Fitting a minibinder to a DUF5071 protein

A surface that mixes tryptophans with acidic and basic side chains poses a chemical problem: a partner must cover the aromatic rings while leaving nearby charges paired or in water. The target here, a DUF5071 domain-containing protein from Roseibium, presents such a site to a 71-residue helical minibinder.

Target sequence: MDPTDFLTEELAGLDWKQPKEVQASAKESIRRKIGDDLSPLMIQNLRKTQWENAAEILEGLEPSKVVQFVPDLLEWLKDMNWPGADRVKKICLNFEKHELLPDIDAKISKAREDTDEDWVEALLSLQREVKDRAN

Starting binder: MLSAKEIAKMLKEQPVDKKGARAIIEEAIKQNPAIAKELIEEAKKYAEELENEPARRLQKQYEEIVLDILS

Co-folded model of the target and the binder:
């Protein structure tokens, strides 16, 4: 079963072209209904026009639930102009170092292999901020 | 050949990063130079109607790409 099927109407409400009240109602409904599988809120399962609202939902969830999706969150940083990217970076900065650094290292290696310089720069910036944090 | 509306839709909806957006815009302008102005107008229309900062930021990025290609 496609994980987005039970939230189809709510996810459509996240589109930035919707009236603001519809967007707010959709975010609240998703926050209540979404369980531990947060894949419906990841960029590969949404359109860009939904990404900022999805990131706002993620920001309001327990970090222990969101941290399971760190690899997907790091993909969101490929272009810091992408909707939600700044918010996702802030979400990542709330995880414990040990929960985050191994995945950052893996994605830096992938980004270097792909010669994706903007992604490397974003990941290195995040890594530096995580390491500089008091914990 | 894709219209300005079709290209704008793709850029707004698909997970295209800055480099991919530039490649798409460069090819479109190469095939039809008049499309540059159309792309800018499509992006402005959406950003103004929505009063949405993420949308304005993307539209600004695409405008800057078009202007850089034309320079």

Structures and outcomes are computed, not measured, with binding judged by how a prediction model rates each interface. Each design modifies the running best, initially the starting binder.

In the binder's first helix, L11 makes a backbone hydrogen bond to target K48, while E13 pairs backbones with K48 and rests against target R47. What do L11V and E13G do together? Computed binding goes down sharply, and the model cannot place the binder reliably. Both replacements favor helices less and may unsettle this segment, though neither can be blamed alone.

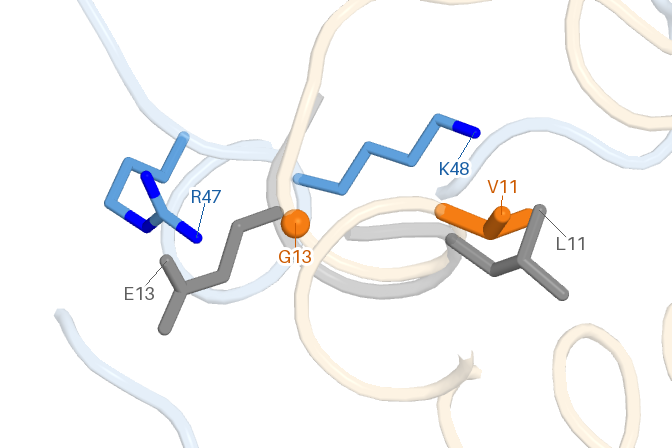
L11V and E13G near target R47 and K48, with old side chains gray, new ones orange and target residues blue. The close-ups each come from a single predicted structure, whose polar contacts are dashed; some don't hold up in repeat predictions, and the text doesn't count them.

Binder loop residue V16 makes backbone hydrogen bonds to target K48 and W82. How does V16M fare? The modelled interface deteriorates greatly. Both bonds survive, so the contacts do not explain the loss.

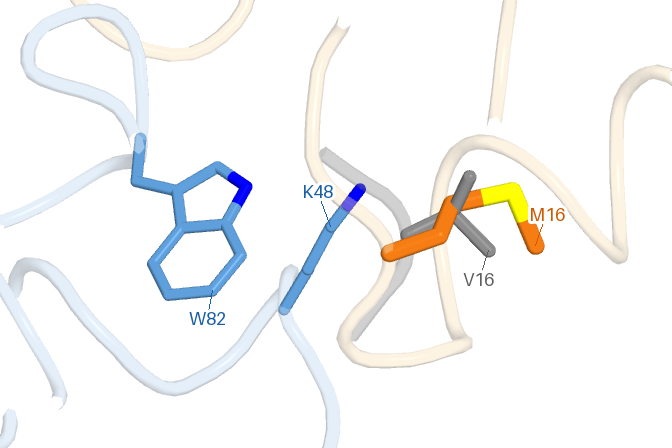
V16M beside target K48 and W82.

Next in the loop, D17 lies against target D79 and W82, near the like charge of target D116. What follows from D17F? The predicted effect is strongly negative, with no dependable binding arrangement. A bulky ring may not fit here, whatever repulsion it removes.

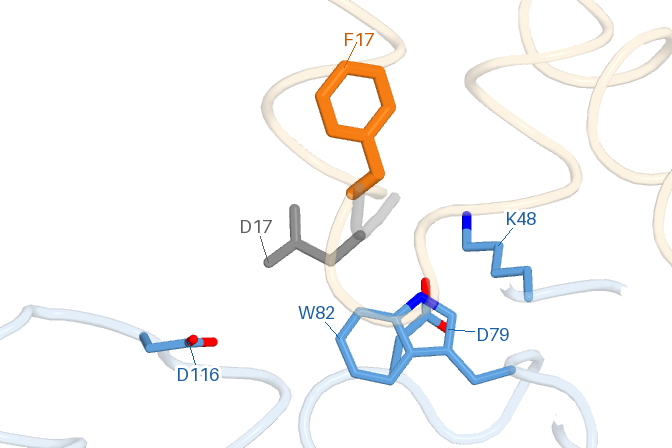
D17F overlaid on the starting pose, with target K48, D79, W82 and D116.

Binder K18, in the second helix, makes a backbone hydrogen bond to target D79, and L50, in the third, leans on target W16 and K17. What happens with K18R and L50I? This design outperforms the start in silico and becomes the running best. Those contacts persist, and R18 adds a salt bridge to target D118. Binder E51 also pairs with target K20, and binder R57 bonds to the backbone of target M80. The new charge pairs plausibly help, but the two mutations' contributions cannot be separated.

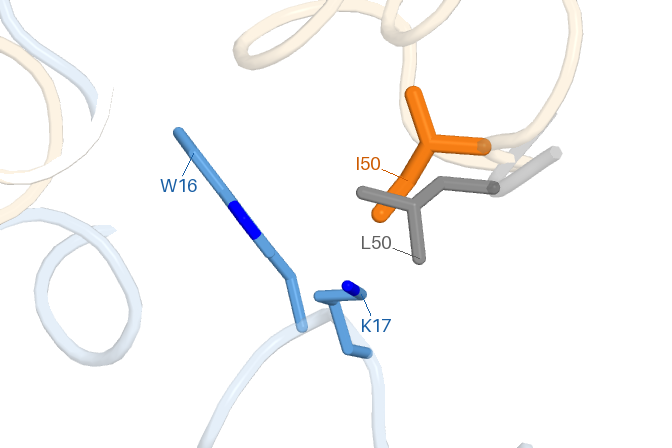
L50I beside target W16 and K17.

Binder D17 now touches target W82, still near D116. What does D17E do? Computed binding goes down. Glutamate additionally reaches target K78 but stays near D116, and binder E13 loses its backbone bond to target K48. The extra length may displace the loop without relieving repulsion.

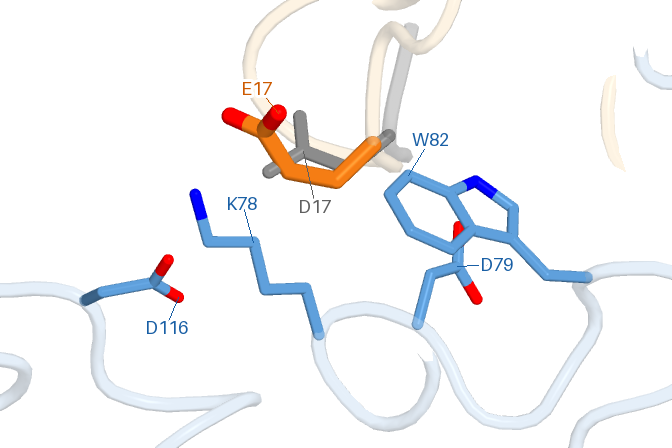
D17E among target K78, D79, W82 and D116.

In the binder's second helix, K19 forms salt bridges with target D116 and D118. How does K19H compare? It is expected to reduce affinity. Histidine makes only a hydrogen bond to D118, while the binder's E51 salt bridge gives way to a backbone bond and R57 releases target M80. A shorter, mostly neutral side chain probably suits this acidic pair less well.

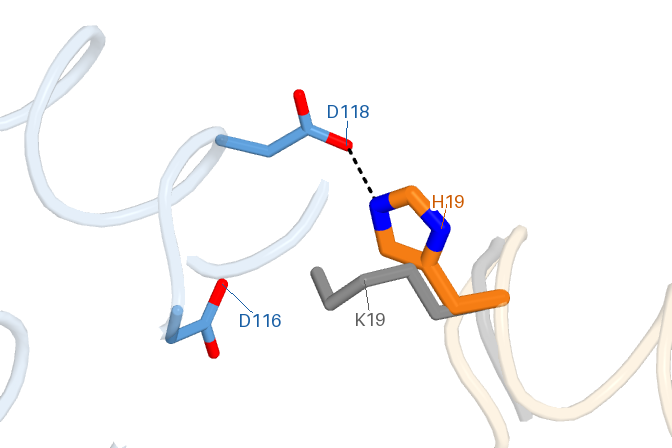
K19H with target D116 and D118.

What if binder V16, with its backbone bonds to target K48 and W82, turns polar through V16Q? The design underperforms in silico by a wide margin. Both bonds remain, although binder R57 loses its bond to target M80. Like methionine, flexible glutamine may shape the loop less firmly than valine.

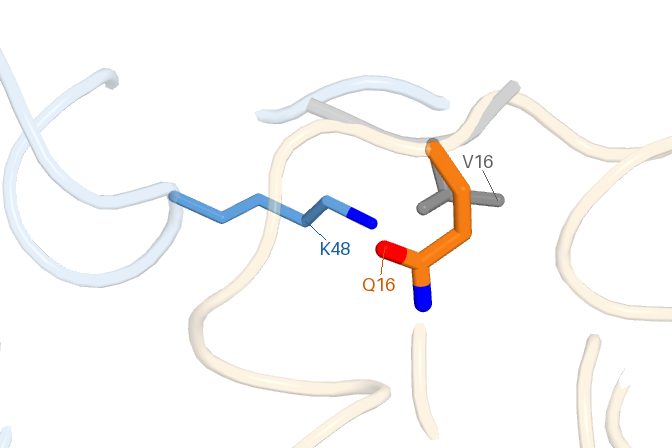
V16Q beside target K48.

Binder R18 has a backbone bond to target D79 and a salt bridge to D118. What comes of R18H? The modelled interface deteriorates. The backbone bond stays, but the bridge disappears, as do the binder's E51 bridge to target K20 and R57 bond to target M80. This suggests that arginine's reach and charge matter.

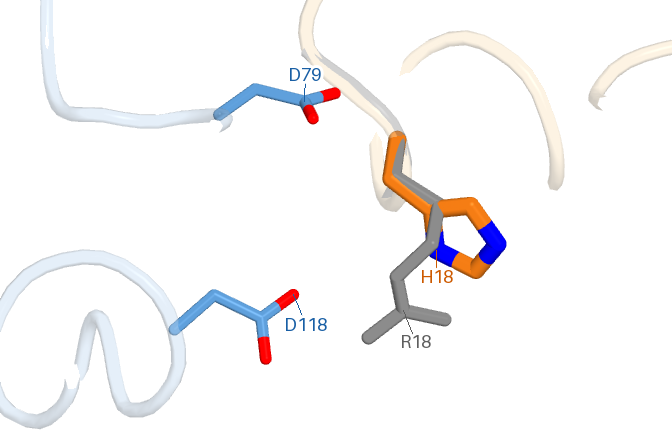
R18H with target D79 and D118.

R56, in the binder's fourth helix, has no lasting contact with the target. What is the effect of R56Q? Computed binding goes up, and Q56 joins the running best. Glutamine makes no lasting contact either, and binder R57 loses its bond to target M80, so the contacts leave the gain unexplained.

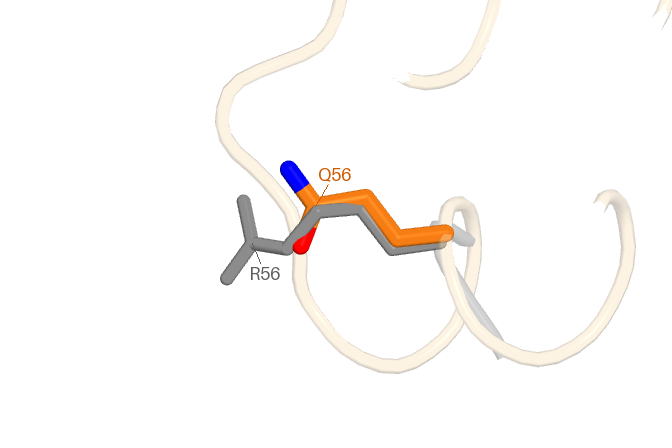
R56Q, with no target residue close enough to draw.

Binder V16 still bonds through the backbone to target K48 and W82. How does V16L fare? The predicted effect is negative, with both bonds intact. Leucine is also hydrophobic but branches farther from the backbone, so shape may matter more than greasiness.

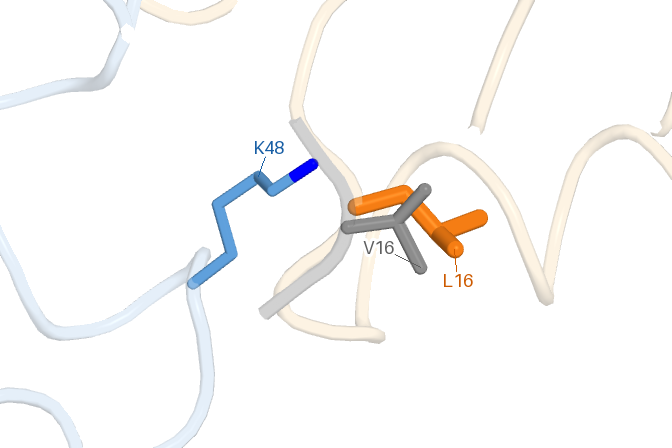
V16L beside target K48.

R57, in the binder's fourth helix, forms a salt bridge with target D86. What does R57V change? Computed binding holds about level, and the running best keeps arginine. Valine sits against target N81, binder K19 gains a bridge to target D118, and binder L58 meets target W16. These contacts may offset the lost charge pair.

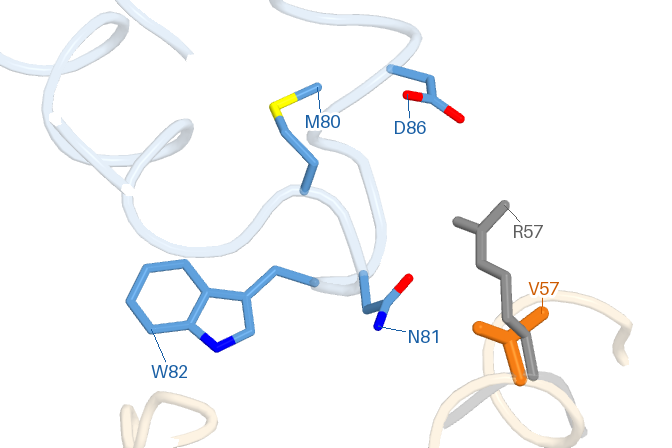
R57V among target M80, N81, W82 and D86.

What about V16Y, which puts a ring at the binder position bonded to target K48 and W82? It underperforms the running best in silico. The backbone bonds again persist and offer no explanation. Tyrosine, like the other replacements, lacks valine's compact branch next to the backbone, which may brace the loop.

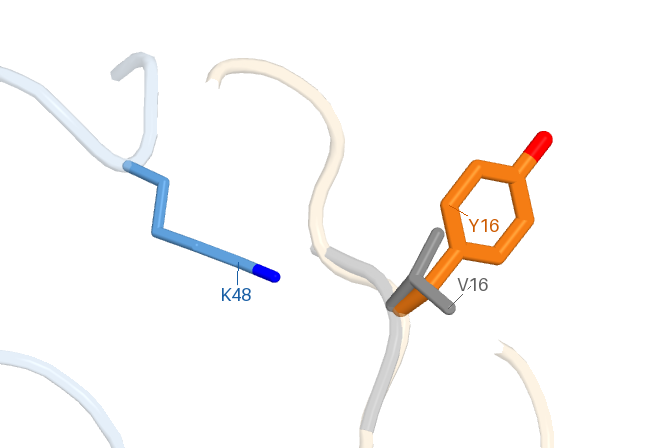
V16Y beside target K48.

K12, in the binder's first helix, only grazes target W16, K48 and T49. What does K12F bring? The modelled interface improves, and F12 is carried forward. Its ring settles against target W16, probably burying aromatic surface. Binder E13 gains a salt bridge to target K17 and contact with T49 but loses its backbone bond to K48. Meanwhile binder N52 leaves target W16, and binder K9 approaches the like charge of target K17.

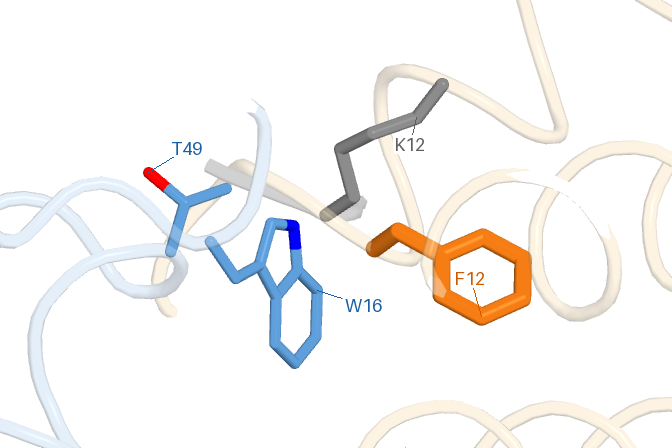
K12F with target W16 and T49.

Binder D17 remains against target W82 and near D116. How does D17P compare? The predicted effect is roughly neutral, so D17 stays. Proline keeps the W82 contact, but binder V16 loses its bond to target K48, and binder K19 its bridge to D116. Relief of repulsion may balance those losses.

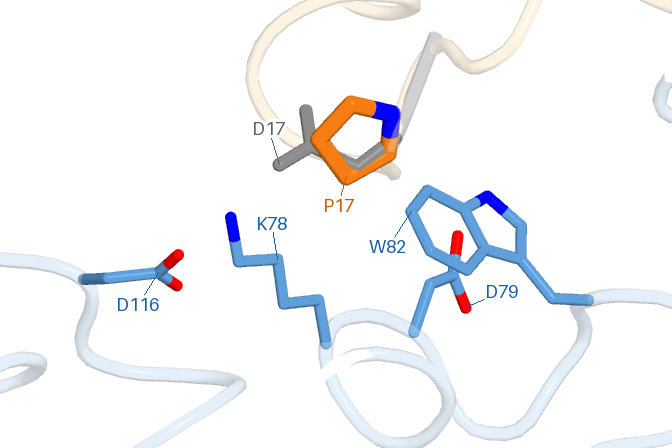
D17P among target K78, D79, W82 and D116.

Binder F12 and I50 both touch target W16, and I50 also meets target K17 and makes a backbone bond to K20. What do F12H and I50V do together? The modelled interface rates about the same, and neither is kept. The K20 bond goes, but both positions retain their packing, binder P54 meets W16, and binder K9 is no longer near K17. Histidine's ring may stand in for phenylalanine's, though opposing effects could also cancel.

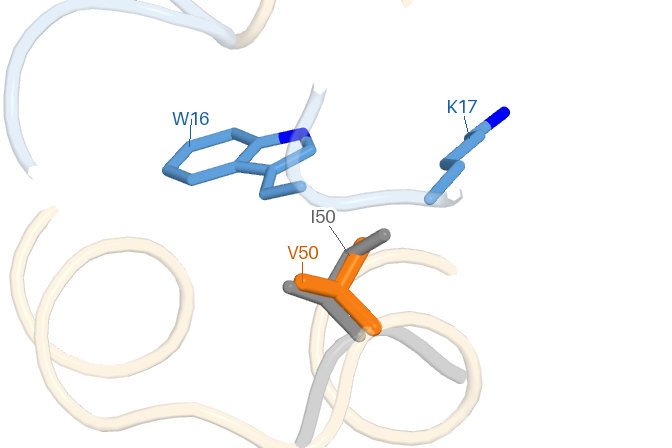
I50V beside target W16 and K17.

What if binder D17, against target W82 and near D116, loses its charge through D17N? Expected affinity is essentially unchanged, and the running best stands. Asparagine keeps the W82 contact and removes the repulsion, while binder K19 loses its D116 bridge. Across the replacements here, small size seems more important than charge.

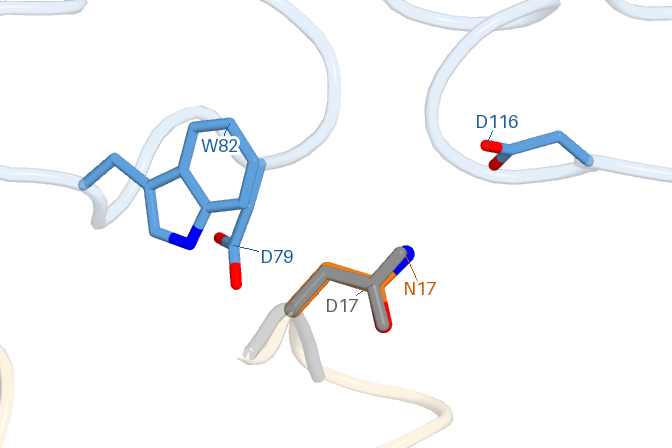
D17N with target D79, W82 and D116.

Binder loop residue E51 now only brushes target K20. What results from E51N? Computed binding stays about where it was, and the mutation is not adopted. N51 makes a backbone hydrogen bond to K20, which apparently adds little.

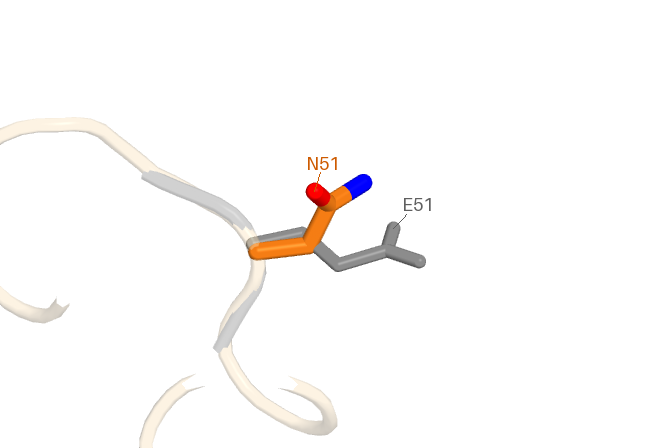
E51N, with no target residue close enough to draw.

The overall best design carries K12F, K18R, L50I and R56Q, and it far outperforms the start in silico, with a confidently modelled interface.

Its sequence: MLSAKEIAKMLFEQPVDRKGARAIIEEAIKQNPAIAKELIEEAKKYAEEIENEPAQRLQKQYEEIVLDILS

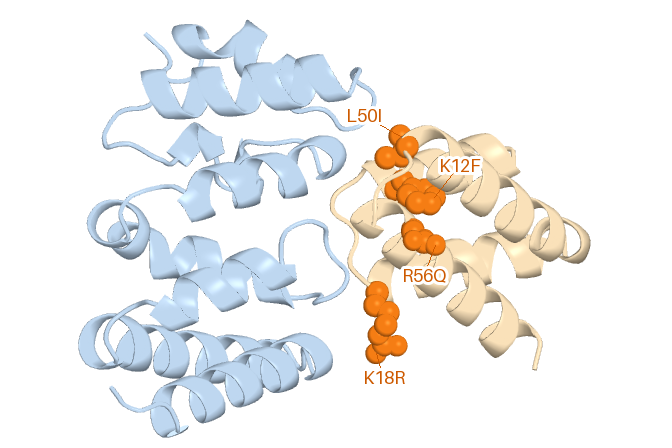
The final complex, with the target pale blue, the binder pale orange and side chains that differ from the start as orange spheres.

The predictions favor a binder that holds target K48, W82 and D79 through backbone hydrogen bonds from positions 11, 14, 16 and 18, with valine at 16 and a small residue at 17. They favor long, positive side chains at binder 18 and 19, facing target D118 and D116, and a ring at 12 that joins binder Y46, I50 and A55 around target W16. The binder's fourth helix covers target N81 and P83, with glutamine preferred to arginine at 56 and the salt bridge from 57 dispensable. The predictions disfavor larger residues at binder 16 or 17, histidine at 18 or 19, and the combination of valine at 11 with glycine at 13.